Interviewer: The target is a type III secretion system chaperone from Shewanella: MYNVKQIDMMFSELGALIDAESIIRFDDHHWKIVFVEGQVVDIIHTLDSHKLTLESAMSPRMPIKLEAFYTMLLEYNYCWRDTGGIRIAIHNDNIIQLFDLFTQDLNVNVLVDVLKRFVERLSVWRTILNEFY

The starting binder is a nanobody, numbered sequentially along its chain: QVQLVESGGGLVQAGGSLRLSCTASGYFFSFFMQAWYRQAPGKERELVAAIFLRHTKLYADSVKGRFTISRDNTKNTVSLQMDSLKPEDTAVYYCNALRFSPDDFSDGDFWGQGTQVTVSS

The two are predicted to dock like this:
């Protein structure tokens, strides 16, 4: 299930299944979910690669300057067996949480489960970031 | 079910040392992060030190150079060596362990019951 129409229908069903304040469609390949607890997740459909990419940016109040912190992020990404493929990147002083989900065999229930884990992981990372300033 | 047990707290004079230990039981896979937190009366809980799966260590600025976190994976034990103790280090110290789950289980955030450290002038 990976054409644009089927993805749109899945997002139309999503609002009843999650605690979203809003689900915003920007175009054929980009949605934004604002959760009632304040988390924001962008979802980007890449047709050529048959995947959805979940992305959430965490903007620290101050730039993190500790080399040890960035080493820890790289070590986290190495531990893919434990993290379930949810990864962390750096872009323009933001800490970015990312996850790729292939559209083959995708359905709304799978997306709900992935979103729950993604948001839970995001909350953990926000706590860690706040403790190291 | 994971259980964390702290030991090594107590009363010590300023300038002295203590070694806290935290032993994990009921669990056989690695924690991503193991940490010590502390909470003084009337204050919010704060991170003191953390050790990550691949040996990366982080410390609060207030304890750098005085405290050392270490891990013995063969005993499932994380320790906090606290040297040059100051009265402001007085707090309940909590052991914390974090794992990420790759499947349908939720991520795990485990806490000990805490051990009191009191540093007298």
């Amino acid at each position: 299930m990976y054409n644009v129409k089927q993805i749109d229908m899945m997002f139309s069903e999503l609002g009843a299944l999650i605690d979203a304040e809003s689900i915003i469609r920007f175009d054929d390949h980009h949605w934004k979910i604002v959760f009632v607890e304040g988390q924001v997740v962008d979802i980007i459909h890449t047709l050529d690669s048959h995947k959805l990419t979940l992305e959430s940016a965490m903007s620290p109040r101050m730039p993190i300057k500790l080399e040890a912190f960035y080493t820890m992020l790289l070590e986290y990404n190495y531990c893919w067996r434990d993290t379930g493929g949810i990864r962390i990147a750096i872009h323009n002083d933001n800490i970015i949480q990312l996850f790729d989900l292939f559209t083959q065999d995708l359905n709304v229930n799978v997306l709900v489960d992935v979103l729950k884990r993604f948001v839970e992981r995001l909350s953990v990372w926000r706590t860690i970031l706040n403790e190291f300033y | 079910q994971v259980q964390l047990v702290e030991s090594g707290g107590g009363l010590v004079q300023a300038g002295g040392s203590l070694r806290l230990s935290c032993t994990a039981s009921g669990y056989f896979f690695s924690f991503f992060m193991q940490a010590w937190y502390r909470q003084a009366p009337g204050k919010e809980r704060e991170l003191v030190a953390a050790i990550f799966l691949r040996h990366t260590k982080l410390y609060a600025d207030s304890v750098k150079g005085r405290f050392t976190i270490s891990r013995d994976n063969t005993k499932n034990t994380v320790s906090l060596q606290m040297d040059s103790l100051k009265p402001e280090d007085t707090a309940v110290y909590y052991c914390n362990a974090l794992r990420f789950s790759p499947d349908d289980f939720s991520d795990g955030d485990f806490w000990g019951q805490g051990t009191q450290v009191t540093v007298s002038s």

Where do they meet?

Designer: On a mostly helical face of the target, where Met72, Tyr76, Val124, Ile128 and Phe132 lie among charged residues such as Glu75, Arg117, Arg121, Glu131 and, nearby, Asp82. All three binder CDRs touch it. Every structure and outcome here is computed rather than measured, and may be mistaken. Each design is compared with the baseline, the best one so far.

Interviewer: Does binding get worse or better with P102E?

Designer: Most likely neither. In CDR3, proline rests against the target's Asp82, while glutamate lies against Gly84. The binder's Ser101 gains a backbone hydrogen bond to Asp82, but with no net benefit the baseline stays.

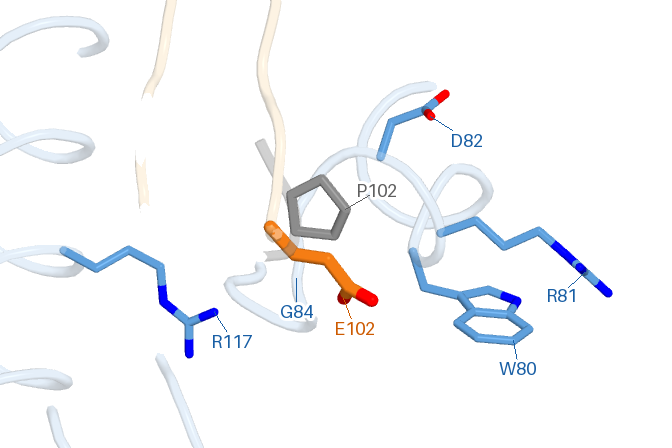
P102E near the target's Asp82 and Gly84, with the old side chain gray, the new one orange and target residues blue. The close-ups each come from a single predicted structure, whose polar contacts are dashed; some don't hold up in repeat predictions, and the text doesn't count them.

Interviewer: What is the binding consequence of L98F?

Designer: None, as predicted. Leucine at this CDR3 position touches the target's Val124 and Ile128. Phenylalanine keeps only Val124, so the extra bulk seems to buy nothing.

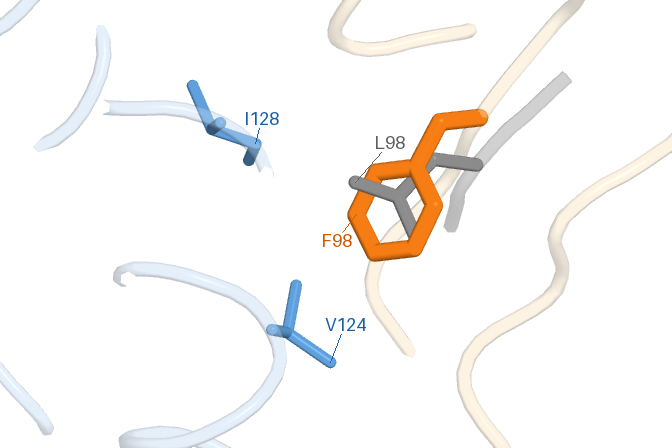
L98F beside the target's Val124 and Ile128.

Interviewer: Does S101N improve complementarity at the interface?

Designer: No, predicted binding is unchanged. Both small polar side chains only graze the target's Asp82 and Arg121. The binder's Phe105 picks up a contact with the target's Arg117, too little to displace the baseline.

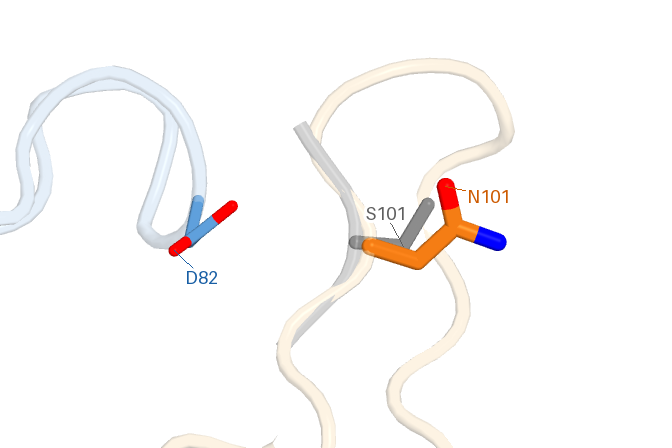
S101N near the target's Asp82.

Interviewer: My colleague thinks the F32I design binds more poorly than the baseline. Is that true?

Designer: No, modelled binding is comparable. The CDR1 ring lies against the target's Met72 and Tyr76, whereas isoleucine just brushes Tyr76 and Asp82. The binder shifts, with its Leu53 replacing Arg54 against the target's Glu75, which may compensate. Phe32 stays.

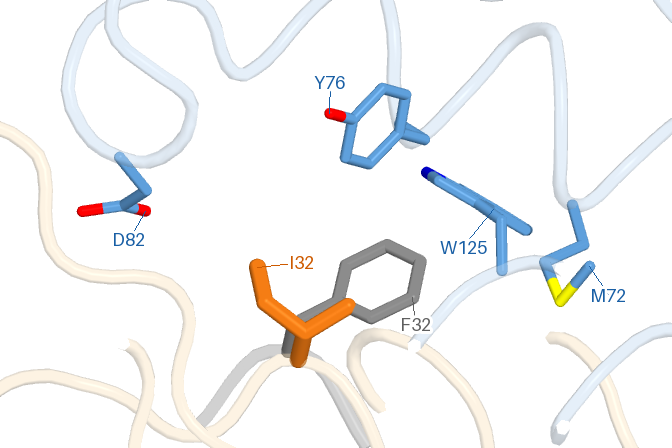
F32I with the target's Met72, Tyr76 and Asp82.

Interviewer: Is binding worse or better with F52M, F100R and S101R together?

Designer: Worse, most likely, and no reliable binding arrangement emerges. In the baseline, Phe52 of CDR2 contacts the target's Met72, and Phe100 of CDR3 contacts Tyr76, Arg121 and Val124. Losing both rings while adding positive charges near Arg121 could explain it, but the three edits can't be separated.

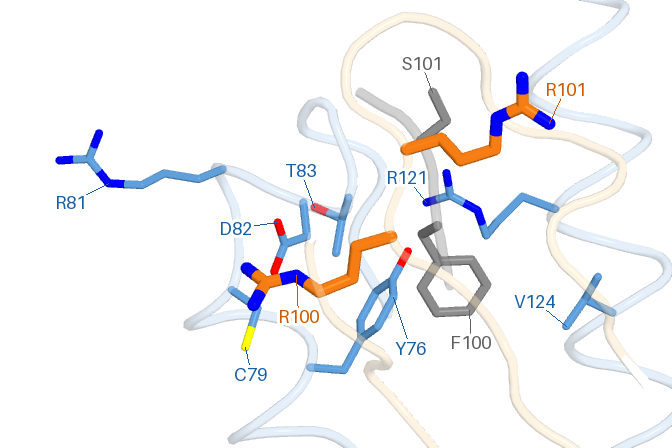
F100R and S101R laid onto the baseline's pose, near the target's Tyr76, Asp82, Arg121 and Val124.

Interviewer: Give me a verdict on the effect of L58E, F100Q and S101Y.

Designer: Decline, by prediction. The binder again can't be placed with confidence. Its Leu58, which touches the target's Phe132, becomes charged, Phe100 becomes polar, and Ser101 becomes bulky. The lost hydrophobic packing is a plausible cause, though no single edit can be blamed.

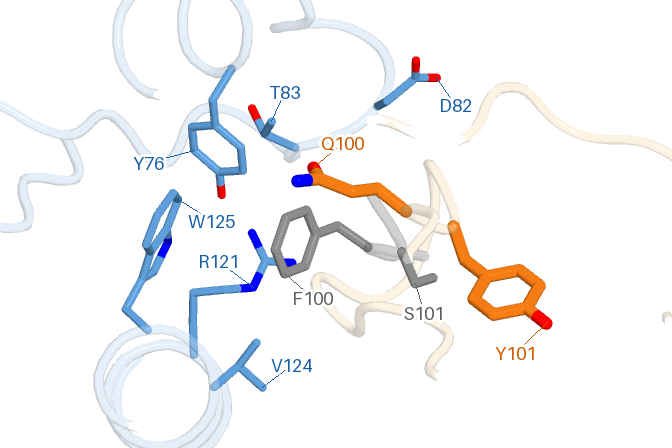
F100Q and S101Y near the target's Tyr76, Asp82, Arg121 and Val124.

Interviewer: Does M33R give a better fit to the target?

Designer: Yes, predicted binding improves greatly. Methionine at this CDR1 position has no steady partner, but arginine forms a salt bridge with the target's Glu131. The binder's framework Tyr37 switches from packing against that glutamate to hydrogen bonding with it, and Phe52 reaches the target's Ile128. Giving the carboxylate two polar partners apparently outweighs losing the hydrogen bond from the binder's Thr56 to Glu75. This becomes the baseline.

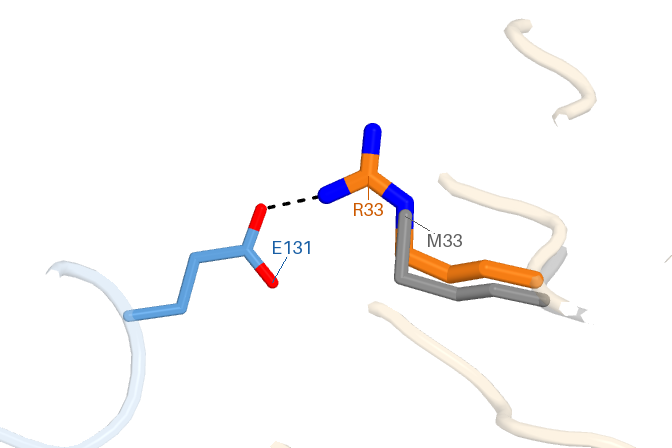
M33R beside the target's Glu131.

Interviewer: Is my colleague right that D104P binds more poorly than this baseline?

Designer: No, it is expected to bind more strongly. The CDR3 aspartate sits near the target's Asp113, a like charge. Proline removes that pairing and settles against the target's Arg117, Glu120 and Arg121. The binder's Asp103 gains a salt bridge to Arg117, and Ser101 a backbone hydrogen bond to Asp82. Less repulsion and a stiffer loop may both help. D104P is carried forward.

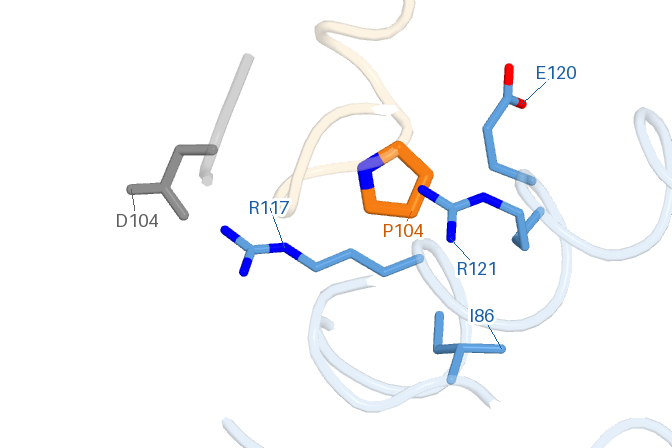
D104P, with the old binder laid onto the new pose, near the target's Arg117, Glu120 and Arg121.

Interviewer: Do S30R, R54F and L98I make binding worse or better?

Designer: Better, most likely. In CDR1, Ser30 has no steady contact, while arginine forms a salt bridge with the target's Asp82. In CDR2, Arg54 lies against the target's Glu75 alone, while phenylalanine also covers Tyr78 and Cys79. Leu98 by now touches only the target's Ile128, and isoleucine adds Val124. Each looks useful, but the credit belongs to the set. All three enter the baseline, although the binder's Pro104 loses its contacts.

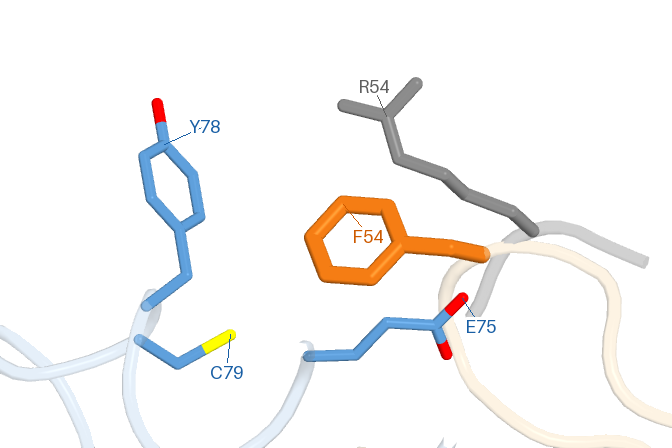
R54F with the target's Glu75, Tyr78 and Cys79.

Interviewer: Sum up F29G, F52L and S101R.

Designer: Decline, the prediction says. The binder's Phe52 now spans the target's Met72, Ile128 and Phe132, and leucine retains only Met72. Arg101 keeps serine's backbone bond to the target's Asp82 but loses those to Arg117 and Arg121. Position 29 has no steady contact either way, though glycine could loosen CDR1. The reduced packing is one suspect among several.

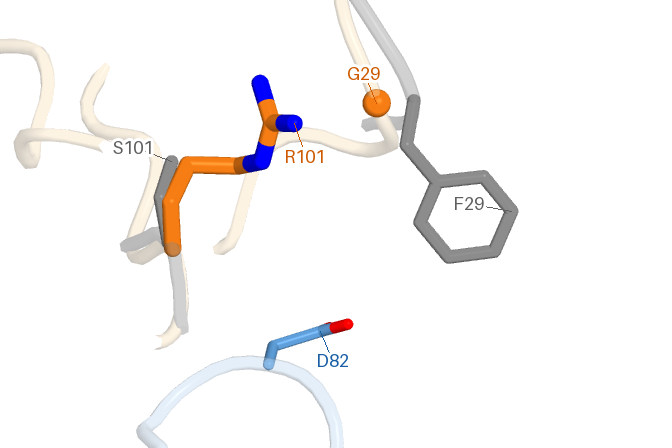
S101R and F29G, shown with the target's Asp82.

Interviewer: Does T56P improve complementarity?

Designer: No, predicted binding worsens sharply, leaving no dependable pose. Threonine in CDR2 rests against the target's Ala68. That modest contact hardly explains so large a loss; proline, with its restricted backbone and missing amide hydrogen, may distort the loop.

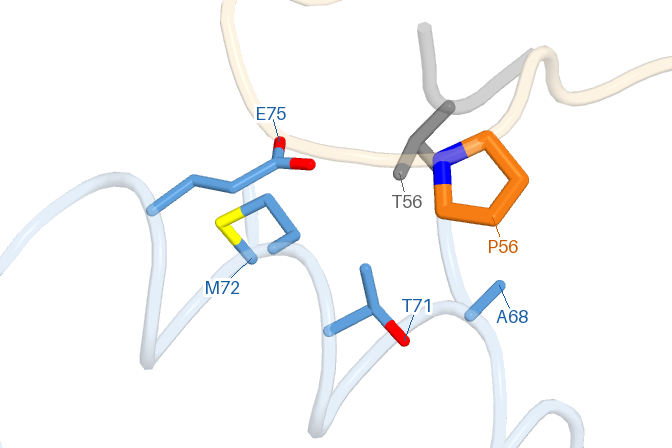
T56P laid onto the baseline's pose, near the target's Ala68, Thr71, Met72 and Glu75.

Interviewer: My colleague expects T56V to bind more poorly than the baseline. Do you agree?

Designer: No, computed binding is comparable. Valine, shaped much like threonine, keeps the target's Ala68 and adds Thr71 and Met72, while contacts elsewhere come and go. The hydroxyl seems dispensable, which fits a backbone problem with proline. Thr56 remains.

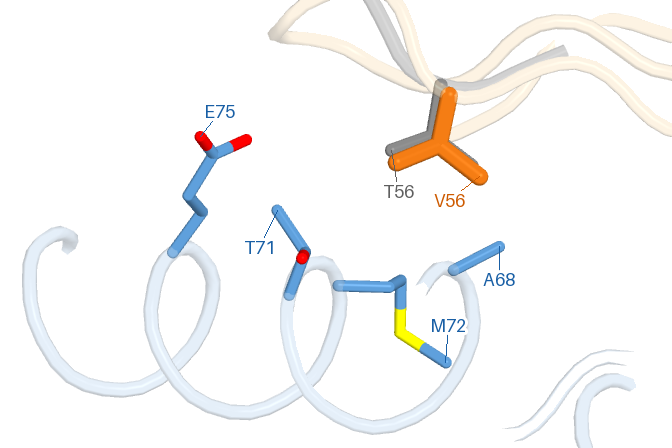
T56V beside the target's Ala68, Thr71 and Met72.

Interviewer: Is binding worse or better with F52S, L53V and D103V?

Designer: Much worse, most likely, with no trustworthy placement. Serine is too small and polar to replace the binder's Phe52 across the hydrophobic patch, and valine can't reproduce Asp103's salt bridge with the target's Arg117. Leu53 only skims the target's Cys79. The first two losses look more serious, but that is inference.

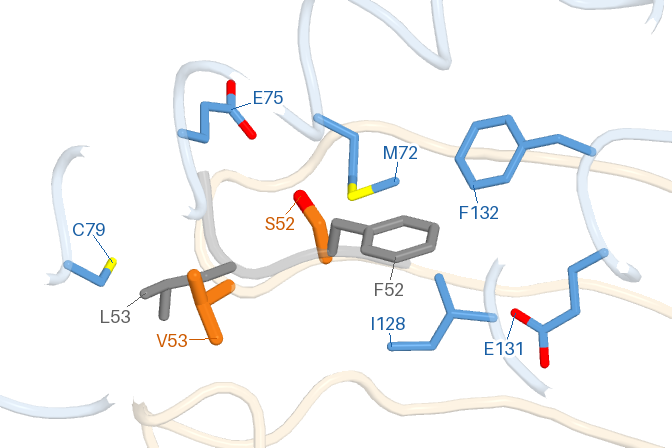
F52S and L53V laid onto the baseline's pose, near the target's Met72, Cys79, Ile128 and Phe132.

Interviewer: A verdict on S101R by itself?

Designer: Neutral, as modelled. Arginine keeps the backbone hydrogen bonds to the target's Asp82 and Arg121, losing the one to Arg117. This position seems to work through its main chain. The baseline stands, and the earlier decline with F29G and F52L probably owes more to those edits.

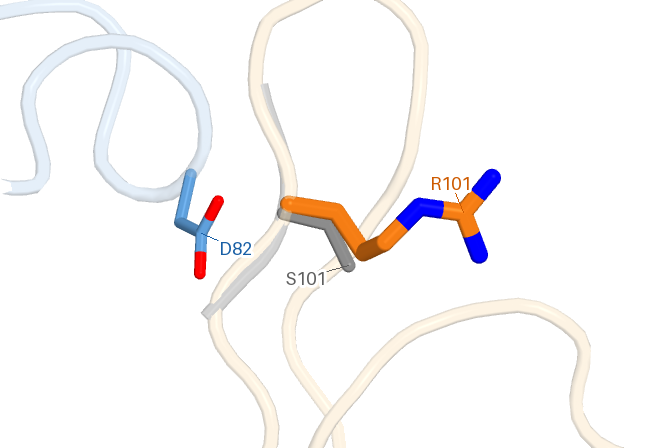
S101R near the target's Asp82.

Interviewer: Does D103E make the surfaces more complementary?

Designer: No, binding is predicted to stay about level. Aspartate forms a salt bridge with the target's Arg117, which the longer glutamate scarcely reaches. The binder's Asp107 takes over that bridge, though close to the target's like-charged Glu120. The handover may explain the tie, and Asp103 stays.

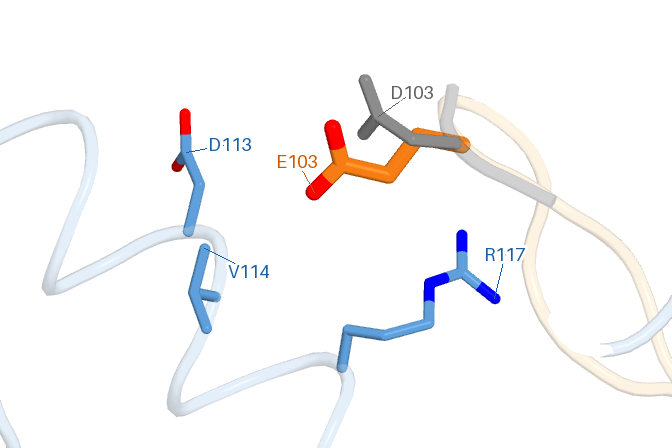
D103E near the target's Asp113, Val114 and Arg117.

Interviewer: Is it true, as my colleague thinks, that F52V, F54L and F105L together bind more poorly than the baseline?

Designer: Yes, the prediction backs your colleague, by a wide margin. Val52 holds only the target's Met72, giving up Ile128 and Phe132. Leu54 holds only Glu75, giving up Tyr78 and Cys79. In CDR3, Leu105 trades a backbone hydrogen bond to the target's Arg117 for packing against Lys116, Arg117 and Glu120. That apparently can't offset the coverage lost in CDR2.

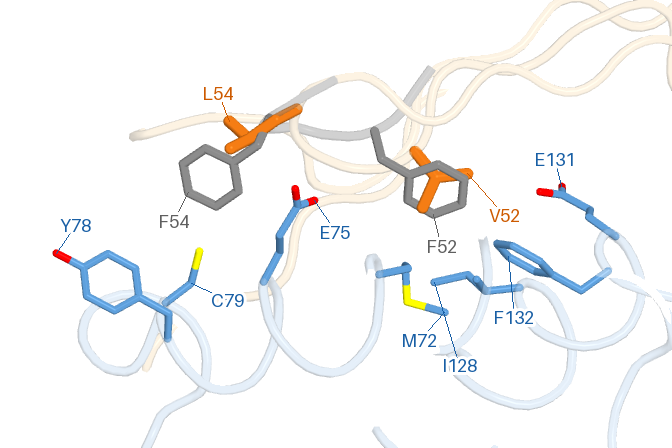
F52V and F54L with the target's Met72, Glu75, Tyr78, Cys79, Ile128 and Phe132.

Interviewer: Does binding get worse or better with F52M alone?

Designer: Worse, most likely. Methionine still touches the target's Met72 and Phe132 but misses Ile128. A flexible hydrophobic chain seems a poor substitute for a broad, rigid ring, consistent with the declines in designs carrying leucine, valine or serine here. Phe52 is retained.

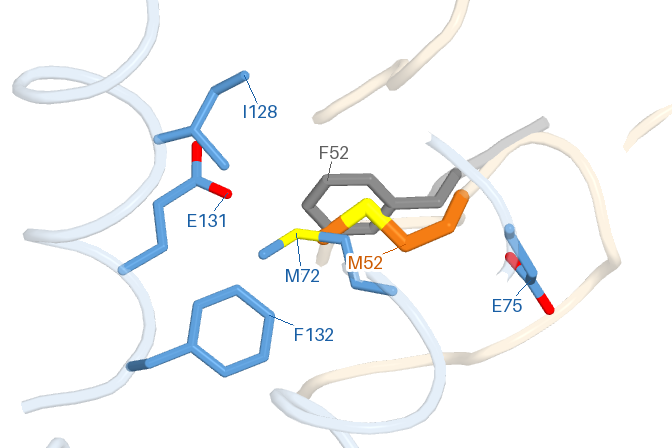
F52M among the target's Met72, Ile128 and Phe132.

Interviewer: What verdict describes the consequence of F100D?

Designer: Decline, and the predicted drop is steep, with no credible pose. The binder's Phe100 touches the target's Tyr76, Asp82, Arg121, Val124 and Ile128. Aspartate would likely leave that surface unfilled and put a negative charge beside hydrophobic residues and Asp82. The designs with arginine or glutamine here also fare worse, albeit with other edits.

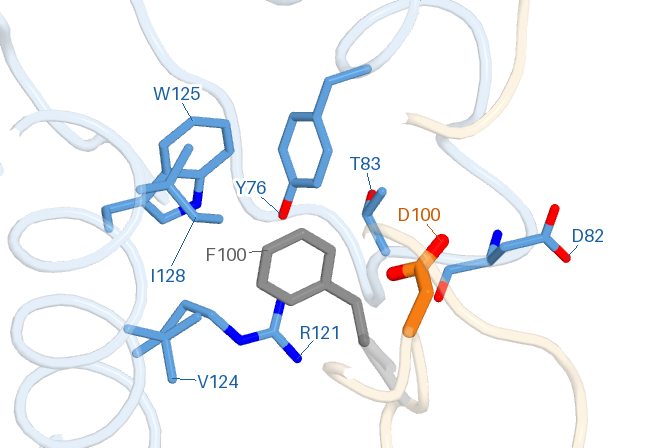
F100D among the target's Tyr76, Asp82, Arg121, Val124 and Ile128.

Interviewer: Which design is best overall?

Designer: The one carrying S30R, M33R, R54F, L98I and D104P. It is predicted to bind far better than the start, with moderate confidence in the modelled interface.

Its sequence is: QVQLVESGGGLVQAGGSLRLSCTASGYFFRFFRQAWYRQAPGKERELVAAIFLFHTKLYADSVKGRFTISRDNTKNTVSLQMDSLKPEDTAVYYCNAIRFSPDPFSDGDFWGQGTQVTVSS

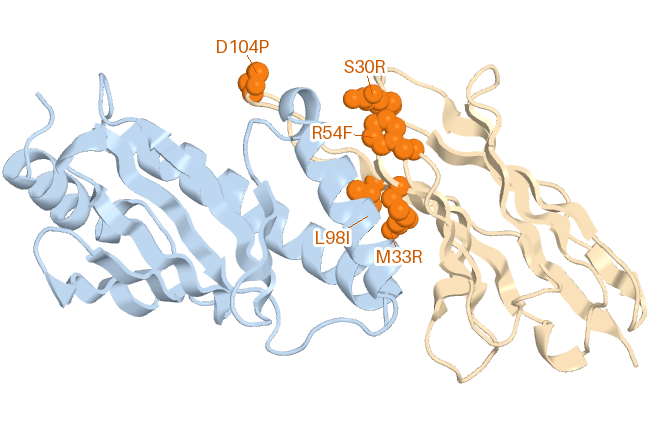
The whole final complex, with the target pale blue, the binder pale orange and side chains that differ from the start as orange spheres.

Interviewer: So what does this target want from a binder?

Designer: The predictions favor an aromatic core with matched charges around it. The binder's Phe52 covers the target's Met72, Ile128 and Phe132, and Phe100 lies among Tyr76, Val124 and their neighbours. Hydrophobic residues at binder positions 32, 58 and 98 support them.

Around that core, the clearest predicted gain is Arg33 pairing with the target's Glu131, helped by the binder's Tyr37. Proline is favored over aspartate at 104, near the target's Asp113. Arg30 facing Asp82, Phe54 over Tyr78 and Cys79, and Ile98 are favored as a group. The binder's Asp103 and Asp107 meet the target's Arg117 and Arg121, while positions 101 and 102 tolerate some change.

The predictions argue against giving up the ring at 52, putting a charged or polar residue at 100, or placing proline at 56, where threonine or valine serves.